# Reshaping a nanobody against a phage tail assembly protein

The surface this nanobody covers on a bacterial phage tail assembly protein is built mostly from helices. One helix presents small and hydrophobic side chains alongside acidic ones. Next to it lie a pair of lysines, a proline-rich turn and the start of another helix, with a more distant loop at the rim.

Target sequence: MEIKLSKEIEFEGKKYAELAIDLDELTGRDLVDAGVEASAITGRPVTDIDKTYQTCVAAKAAKVPPDMLFTLPARDFAKITSRVQNFLLSD

Starting nanobody sequence: DVQLVESGGGLVQPGGSLRLSCAASESISRFSLIAWYRQGPGEQRELVAVITSKGYAAYADSVKGRFTISRDNAKNMVYLLMSNLRPEDTAVYYCNRIHGGPWGQGTQVTVSS

A model of the two together, with the target as the first chain:
């Protein structure tokens, strides 16, 4: 899916106005690796409803550092993490 | 662009130890996540260990209790201490920031009797 950001953001010298988040291209390896990444950030095991885990999953799909996603406007961040949660939990 | 160069690989017997080094061309303090990955023959690259800028670490289940990731901010170095090595740990090991830049050449670790 492509998500147009509510405003342009700059992260590490690069500007972003939209993100391509292709969750269907992820593998089980990507989800496992995202869990390890997220648990380092939180200091605890994570679950499919943890925003940090959902952020790491989205970052893999968008091929950006998770830190970039934490800088997004809250509306954009909530939209992205909600989409990831639905992807992880729905049939 | 940050360049990350892996070193310290080699041939080791099962049960042995090895320390891998990852040298960065510039400061790594701004990067929240730096990780070691490995790729065995015919396999997808997998995350092995990750360390945050604050020094918190997490590990893949396959290496927990045997591997330790660490960093030395003064030297711009990240390390992977591997203990109690097994044949299945044989792979090319890479360090990289999470989705940050191109992969280096890696360093080969071979565990064989």
């Amino acid at each position: 899916m492509e998500i147009k950001l509510s405003k342009e953001i700059e992260f590490e010298g690069k500007k972003y106005a939209e993100l391509a988040i292709d969750l269907d291209e992820l593998t089980g390896r990507d989800l496992v690796d995202a869990g390890v990444e997220a648990s380092a950030i939180t200091g605890r095991p994570v679950t499919d409803i943890d925003k940090t885990y959902q952020t790491c999953v989205a970052a893999k799909a968008a091929k950006v550092p998770p830190d970039m996603l934490f800088t997004l406007p809250a509306r954009d961040f909530a939209k992205i993490t909600s989409r990831v949660q639905n992807f992880l939990l729905s049939d | 662009d940050v360049q990350l160069v892996e070193s310290g690989g080699g041939l080791v017997q099962p049960g042995g130890s090895l320390r891998l080094s990852c040298a960065a061309s510039e400061s790594i303090s701004r990067f929240s996540l730096i990780a070691w990955y490995r790729q065995g023959p015919g396999e997808q690259r997998e995350l092995v260990a990750v360390i945050t800028s604050k020094g918190y670490a997490a590990y893949a289940d396959s290496v927990k209790g045997r591997f330790t990731i660490s960093r030395d901010n003064a030297k711009n170095m990240v390390y992977l201490l591997m203990s109690n090595l097994r044949p299945e740990d044989t792979a090319v090991y890479y360090c990289n920031r999470i989705h940050g830049g191109p992969w280096g050449q890696g360093t080969q670790v071979t565990v064989s009797s």

Residues are numbered sequentially along each chain, without an antibody numbering scheme. All structures and binding effects here are computed predictions that would need to be confirmed by experiment.

In the starting model, the nanobody's CDR1 touched the target's Ile41, Pro66 and Asp67, while CDR2 lay along Val36, Ser39 and Ala40. CDR3 reached the target's Glu12, Glu37 and the stretch from Lys60 to Pro66. Each change below was made to the nanobody and compared with the running best.

## Tyr56Asn

Tyr56Asn, in CDR2, was favored by the calculation and became the running best. Both the tyrosine and the asparagine only grazed the target's Ala40. The large ring had little to do at the interface, but the contacts do not explain the preference for asparagine.

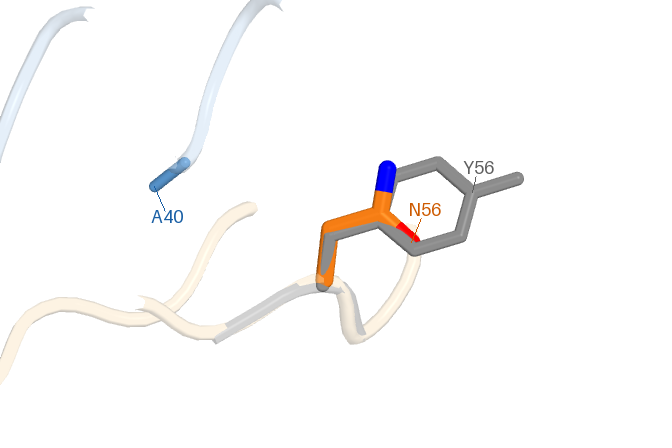
Tyr56Asn beside the target's Ala40, with the old side chain in gray, the new one in orange and target residues in blue. Throughout, dashed lines are the polar contacts of just the one model drawn; only those that persist from model to model count as bonds in the text.

## Ile98Leu

The calculation disfavored Ile98Leu, in CDR3, and isoleucine stayed. Either residue rested against the target's Glu37 and Pro66. Elsewhere, the nanobody's His99 gained a hydrogen bond to the target's Lys60, while its Ala58 lost touch with Ser39. The two isomers branch at different carbons, so shape may matter here, though the contacts give no clear cause.

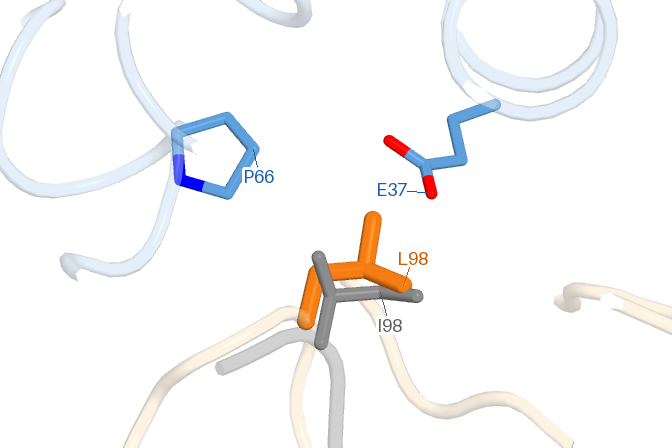
Ile98Leu with the target's Glu37 and Pro66.

## Ser32Tyr

Ser32Tyr, in CDR1, was neither favored nor disfavored and was not kept. Serine had made a hydrogen bond to the target's Asp67. Tyrosine gave that up and leaned against Ile41, Asp67 and Phe70, so the added hydrophobic contact may have just offset the lost bond.

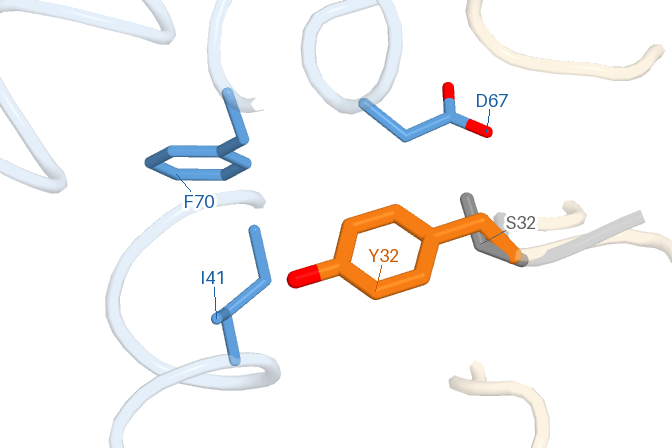
Ser32Tyr with the target's Ile41, Asp67 and Phe70.

## Ala58Thr

Ala58Thr, in CDR2, was disfavored, leaving the running best as it was. Alanine had nestled against the target's Val36, Ser39 and Ala40. Threonine kept the latter two contacts and hydrogen-bonded to the backbone of Val36. A branched side chain may be too bulky this close to the helix, even with a new bond to offer.

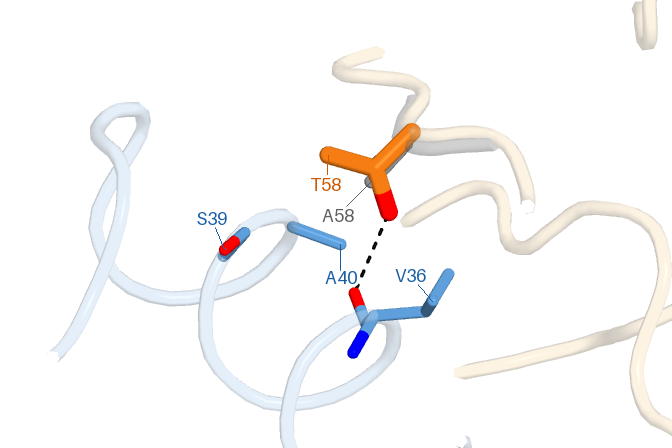
Ala58Thr with the target's Val36, Ser39 and Ala40.

## Phe31Trp

The calculation was indifferent to Phe31Trp, in CDR1, so phenylalanine remained. It had only brushed the target's Glu12, and tryptophan found no lasting contact. Enlarging a ring that hardly reaches the target would be expected to do little.

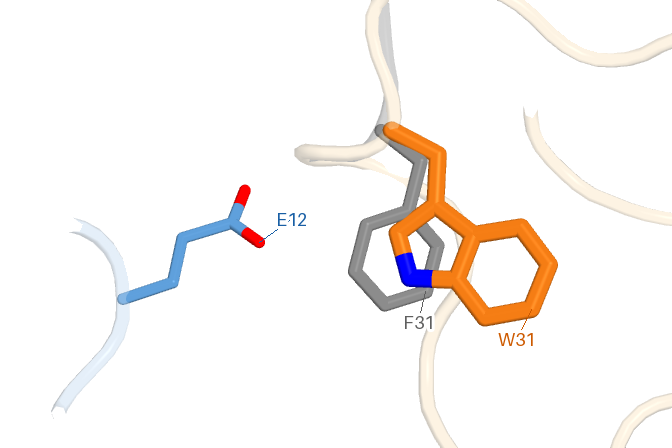
Phe31Trp with the target's Glu12.

## Leu33Phe + Val50Met

Leu33Phe + Val50Met, in CDR1 and CDR2, was strongly disfavored and was discarded. Phenylalanine kept leucine's contacts with the target's Ile41 and Pro66 and added Asp67. Methionine left valine's partner, Val36, for Glu37 and Ala40. Both changes added bulk where the proteins already met, which suggests crowding, but neither can be blamed individually.

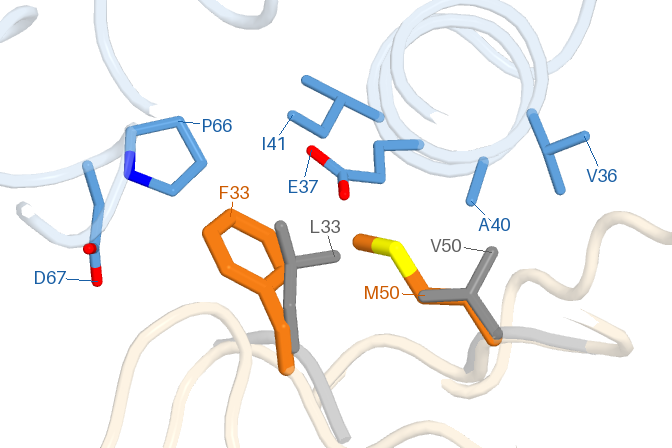
Leu33Phe + Val50Met with the target's Val36, Glu37, Ala40, Ile41, Pro66 and Asp67.

## Asn56Arg + Arg97Tyr

Asn56Arg + Arg97Tyr came out about even with the running best and was not adopted. Where asparagine had skimmed the target's Ala40, arginine touched Ala40 and Gly43 and hydrogen-bonded to the backbone of Ala40 and Ile41. In CDR3, tyrosine lost Arg97's salt bridge to the target's Glu12 and found no stable partner. A gain and a loss may have cancelled, or both may have been minor.

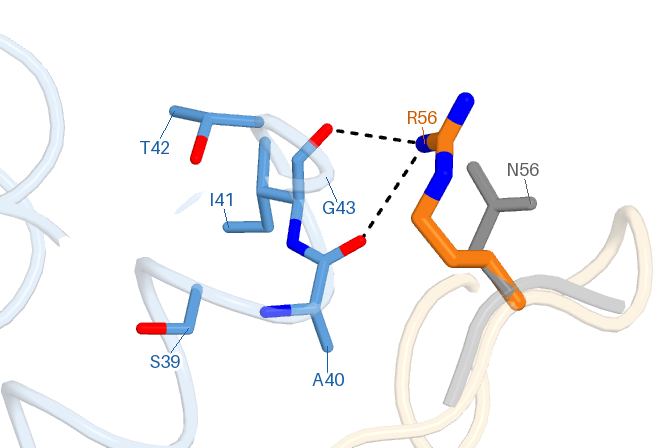
Asn56Arg with the target's helix end, from Ser39 to Gly43.

## Asn56Thr

Asn56Thr drew no clear preference from the calculation, and asparagine stayed. Threonine sat more fully against the target's Ala40, but the added contact brought no predicted advantage. This position appeared to accept either small polar residue.

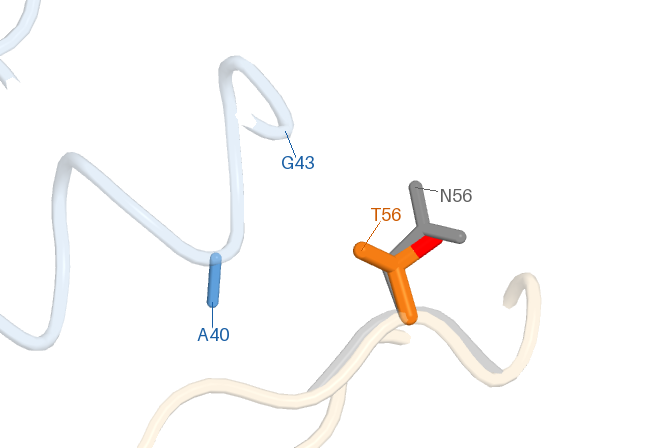
Asn56Thr with the target's Ala40 and Gly43.

## Ala58Phe + Ile98Arg

The calculation heavily disfavored Ala58Phe + Ile98Arg, and both changes were dropped. The complex could not be modelled reliably, so no new contacts can be described. Phenylalanine may have overfilled alanine's space by the target's Val36, Ser39 and Ala40, and arginine put a long, charged chain where isoleucine had met Glu37 and Pro66. Either or both could have been responsible.

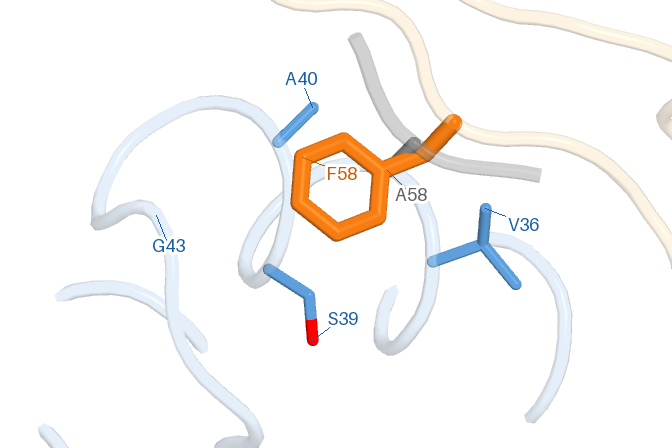
Ala58Phe with the target's Val36, Ser39, Ala40 and Gly43.

## Ser32Leu

Ser32Leu was favored and took over as the running best. Serine had offered only a hydrogen bond to the target's Asp67. Leucine settled against Ile41, Asp67 and Phe70 while bonding to Asp67 through its own backbone. Tyrosine had reached the same patch without that bond, so leucine's advantage may lie in combining hydrophobic and polar contact. The nanobody's framework Tyr37 also gained a hydrogen bond to the target's Glu37.

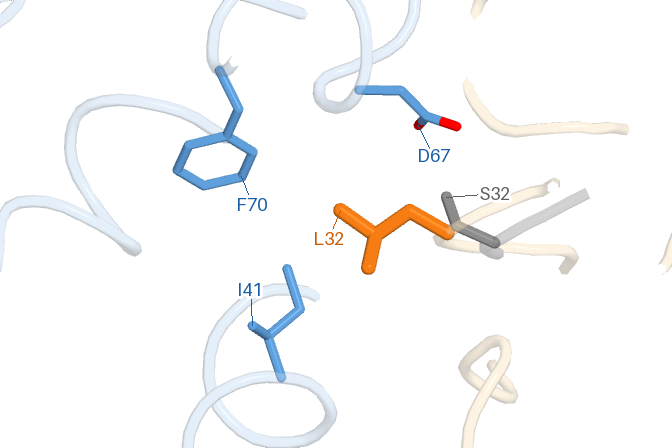
Ser32Leu with the target's Ile41, Asp67 and Phe70.

## Thr52Ile

Thr52Ile, in CDR2, was disfavored by the calculation and set aside. Both residues touched the target's Ala40 and Ile41, so the larger side chain found no new partner. The end of this helix has exposed backbone carbonyls, which may suit a small hydroxyl-bearing residue better than a bulky hydrocarbon.

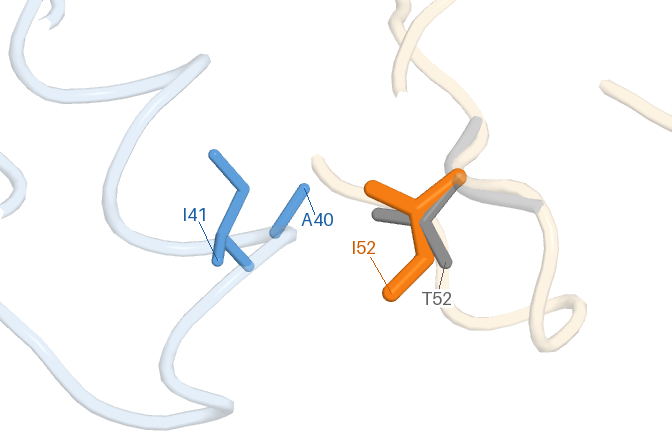
Thr52Ile with the target's Ala40 and Ile41.

## His99Glu

The calculation favored His99Glu, in CDR3, making it the new running best. Histidine had lain against the target's Lys60, Lys63 and Val64. Glutamate touched Ala59, Lys60 and Val64 and formed a salt bridge with Lys60. Pairing charges while staying close to the surface probably explains the gain, which came despite lost framework contacts with the target's Thr27, Arg29 and Glu37.

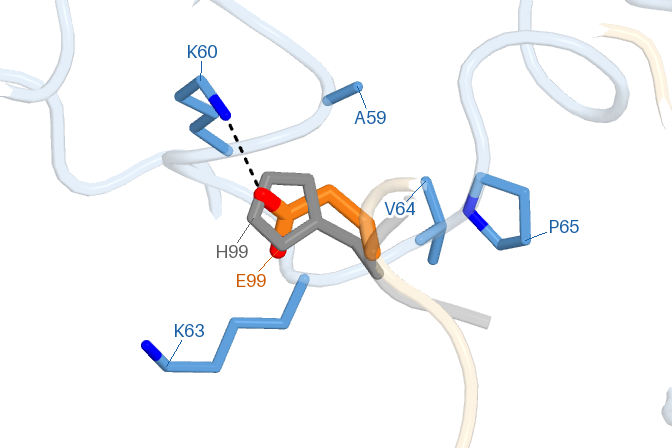
His99Glu with the target's Ala59, Lys60, Lys63, Val64 and Pro65.

## Ile98Asp

Ile98Asp was disfavored and went no further. Aspartate kept isoleucine's contact with the target's Pro66 and formed a salt bridge to Lys60, but it also brought a negative charge close to Glu37. The nanobody's neighboring Glu99 lost its snug fit against Ala59, Lys60 and Val64. Repulsion and a disturbed neighbor plausibly outweighed the new ion pair.

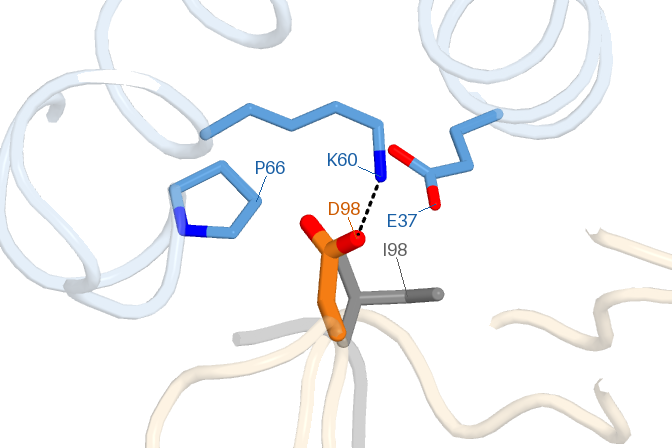
Ile98Asp with the target's Glu37, Lys60 and Pro66.

## Ala58Ser

Ala58Ser was neither favored nor disfavored, so alanine was retained. Serine preserved the contacts with the target's Val36 and Ala40, added Ser39 and hydrogen-bonded to the Val36 backbone. Threonine had made that bond too and was disfavored, which suggests that small size matters more here than the hydroxyl.

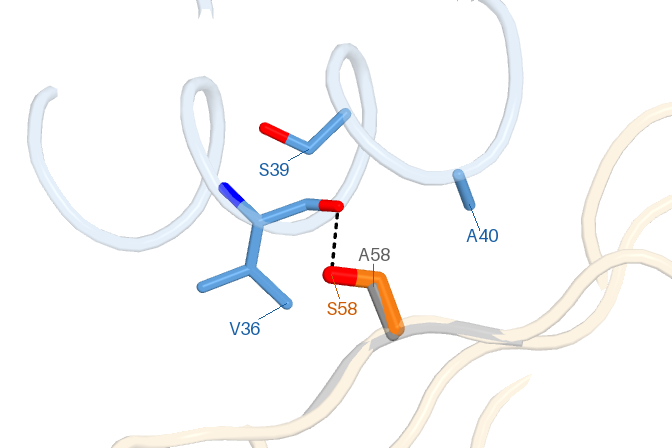
Ala58Ser with the target's Val36, Ser39 and Ala40.

## Leu32Asp

The calculation disfavored Leu32Asp, and leucine kept its place. Aspartate gave up the contacts with the target's Ile41 and Phe70 and the backbone bond to Asp67, placing like charges close together instead. A salt bridge between the nanobody's Arg97 and the target's Asp67 also disappeared. A hydrophobic patch with an acidic edge seems a poor setting for another acid.

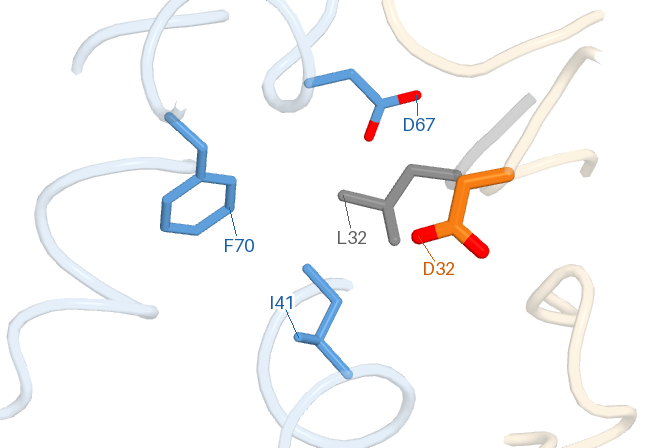
Leu32Asp with the target's Ile41, Asp67 and Phe70.

## Phe31Ile + Thr52Ser

Phe31Ile + Thr52Ser was favored by the calculation, and both changes entered the running best. Isoleucine, like phenylalanine, only brushed the target's Asp67. Serine gave up threonine's contact with Ile41 but stayed against Ala40 and hydrogen-bonded to its backbone. The nanobody's Leu32, Leu33 and Val50 also gained contacts with the target's Pro66, Glu37 and Ala40, respectively. The new bond is a plausible contributor, but neither change was tested alone.

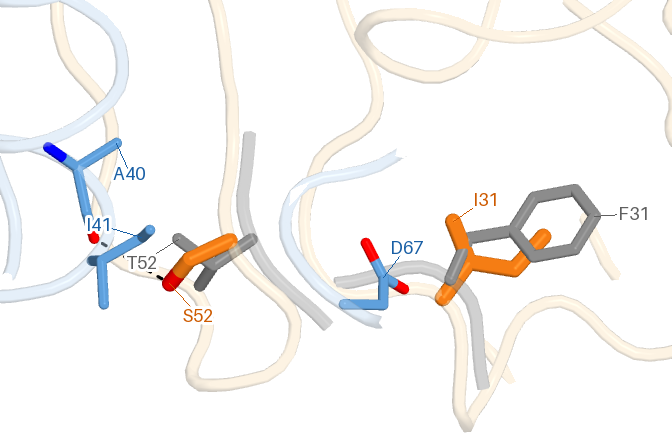
Phe31Ile + Thr52Ser with the target's Ala40, Ile41 and Asp67.

## Ala57Val + Glu99Asp

Ala57Val + Glu99Asp was disfavored and was not carried forward. In CDR2, valine grazed the target's Ala40 just as alanine had. Aspartate kept glutamate's salt bridge to Lys60, but lost Ala59 and Val64 and sat near the negatively charged Glu37. The shorter acid may have placed its charge poorly, although an effect of the valine cannot be excluded.

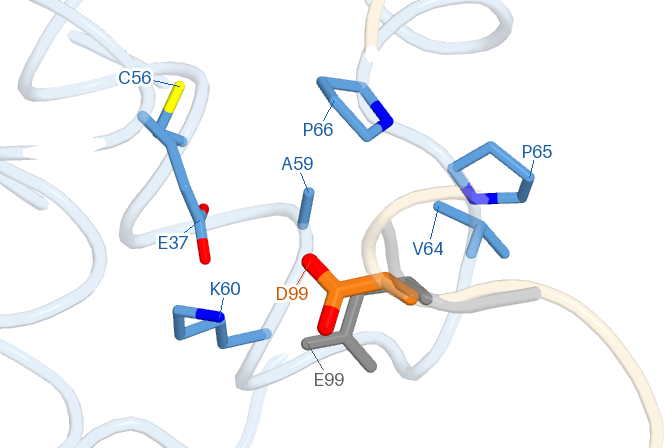
Glu99Asp with nearby target residues, including Glu37, Ala59, Lys60 and Val64.

## Leu33Trp

Leu33Trp was disfavored by a wide margin, and leucine stayed. Tryptophan kept leucine's contacts with the target's Glu37 and Ile41, added Cys56, Pro66 and Phe70, and hydrogen-bonded to the Glu37 backbone. However, the nanobody's Leu32 lost Ile41 and Pro66, and its Asn56 lost Gly43. The large ring seems to have won contacts by displacing its neighbors, consistent with the earlier design containing Leu33Phe.

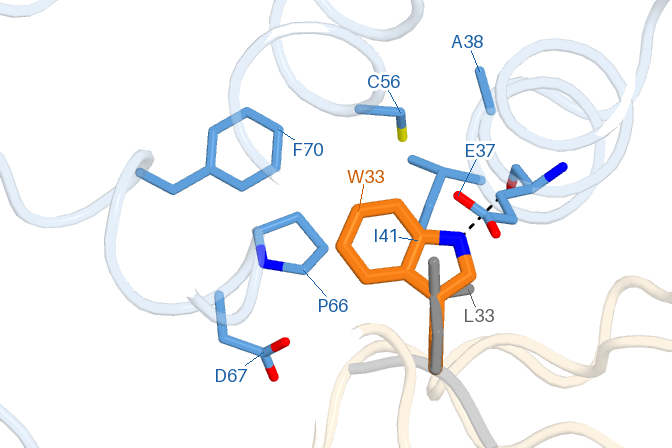
Leu33Trp with nearby target residues, including Glu37, Ile41, Cys56, Pro66 and Phe70.

## The best design

The best design overall carried Phe31Ile + Ser32Leu + Thr52Ser + Tyr56Asn + His99Glu. The calculation strongly favored it over the starting nanobody and predicted its interface with confidence.

Final nanobody sequence: DVQLVESGGGLVQPGGSLRLSCAASESISRILLIAWYRQGPGEQRELVAVISSKGNAAYADSVKGRFTISRDNAKNMVYLLMSNLRPEDTAVYYCNRIEGGPWGQGTQVTVSS

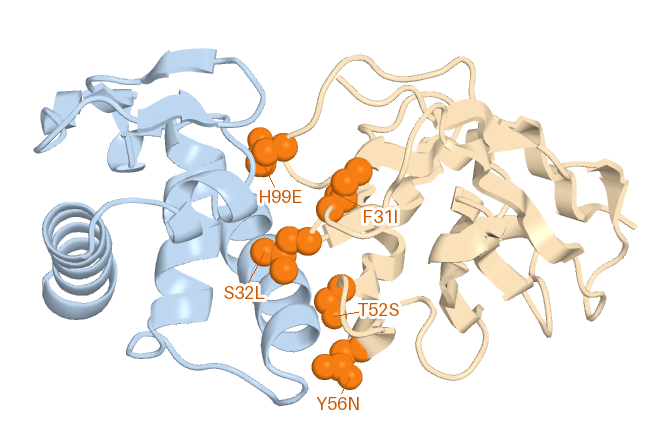
The whole final complex, with the target in pale blue, the nanobody in pale orange and the side chains that differ from the start as orange spheres.

## What this target wants from a binder

The predictions favor medium-sized aliphatic side chains over the target's Ile41, Pro66 and Phe70. On the nanobody, that means leucine at 32, with its backbone bonded to the target's Asp67, leucine at 33 and isoleucine at 98.

Along the target helix from Asp33 to Ala40, the nanobody's Leu47 and Val50 supply hydrophobic contact, and the predictions lean toward small residues beside them. Alanine or serine suits 58, asparagine or threonine suits 56, and serine at 52 can bond to the target's backbone, though it was only tested alongside another change.

The favored charges are glutamate at nanobody position 99, facing the target's Lys60, and possibly arginine at 97, which pairs with Glu12 and Asp67 but was never changed alone. The predictions argue against acids at 32 or 98, close to the target's Asp67 and Glu37, and against large rings at 33 or extra bulk at 52 and 58. On this surface, an added contact was often worth little unless the side chain also fitted among its neighbors.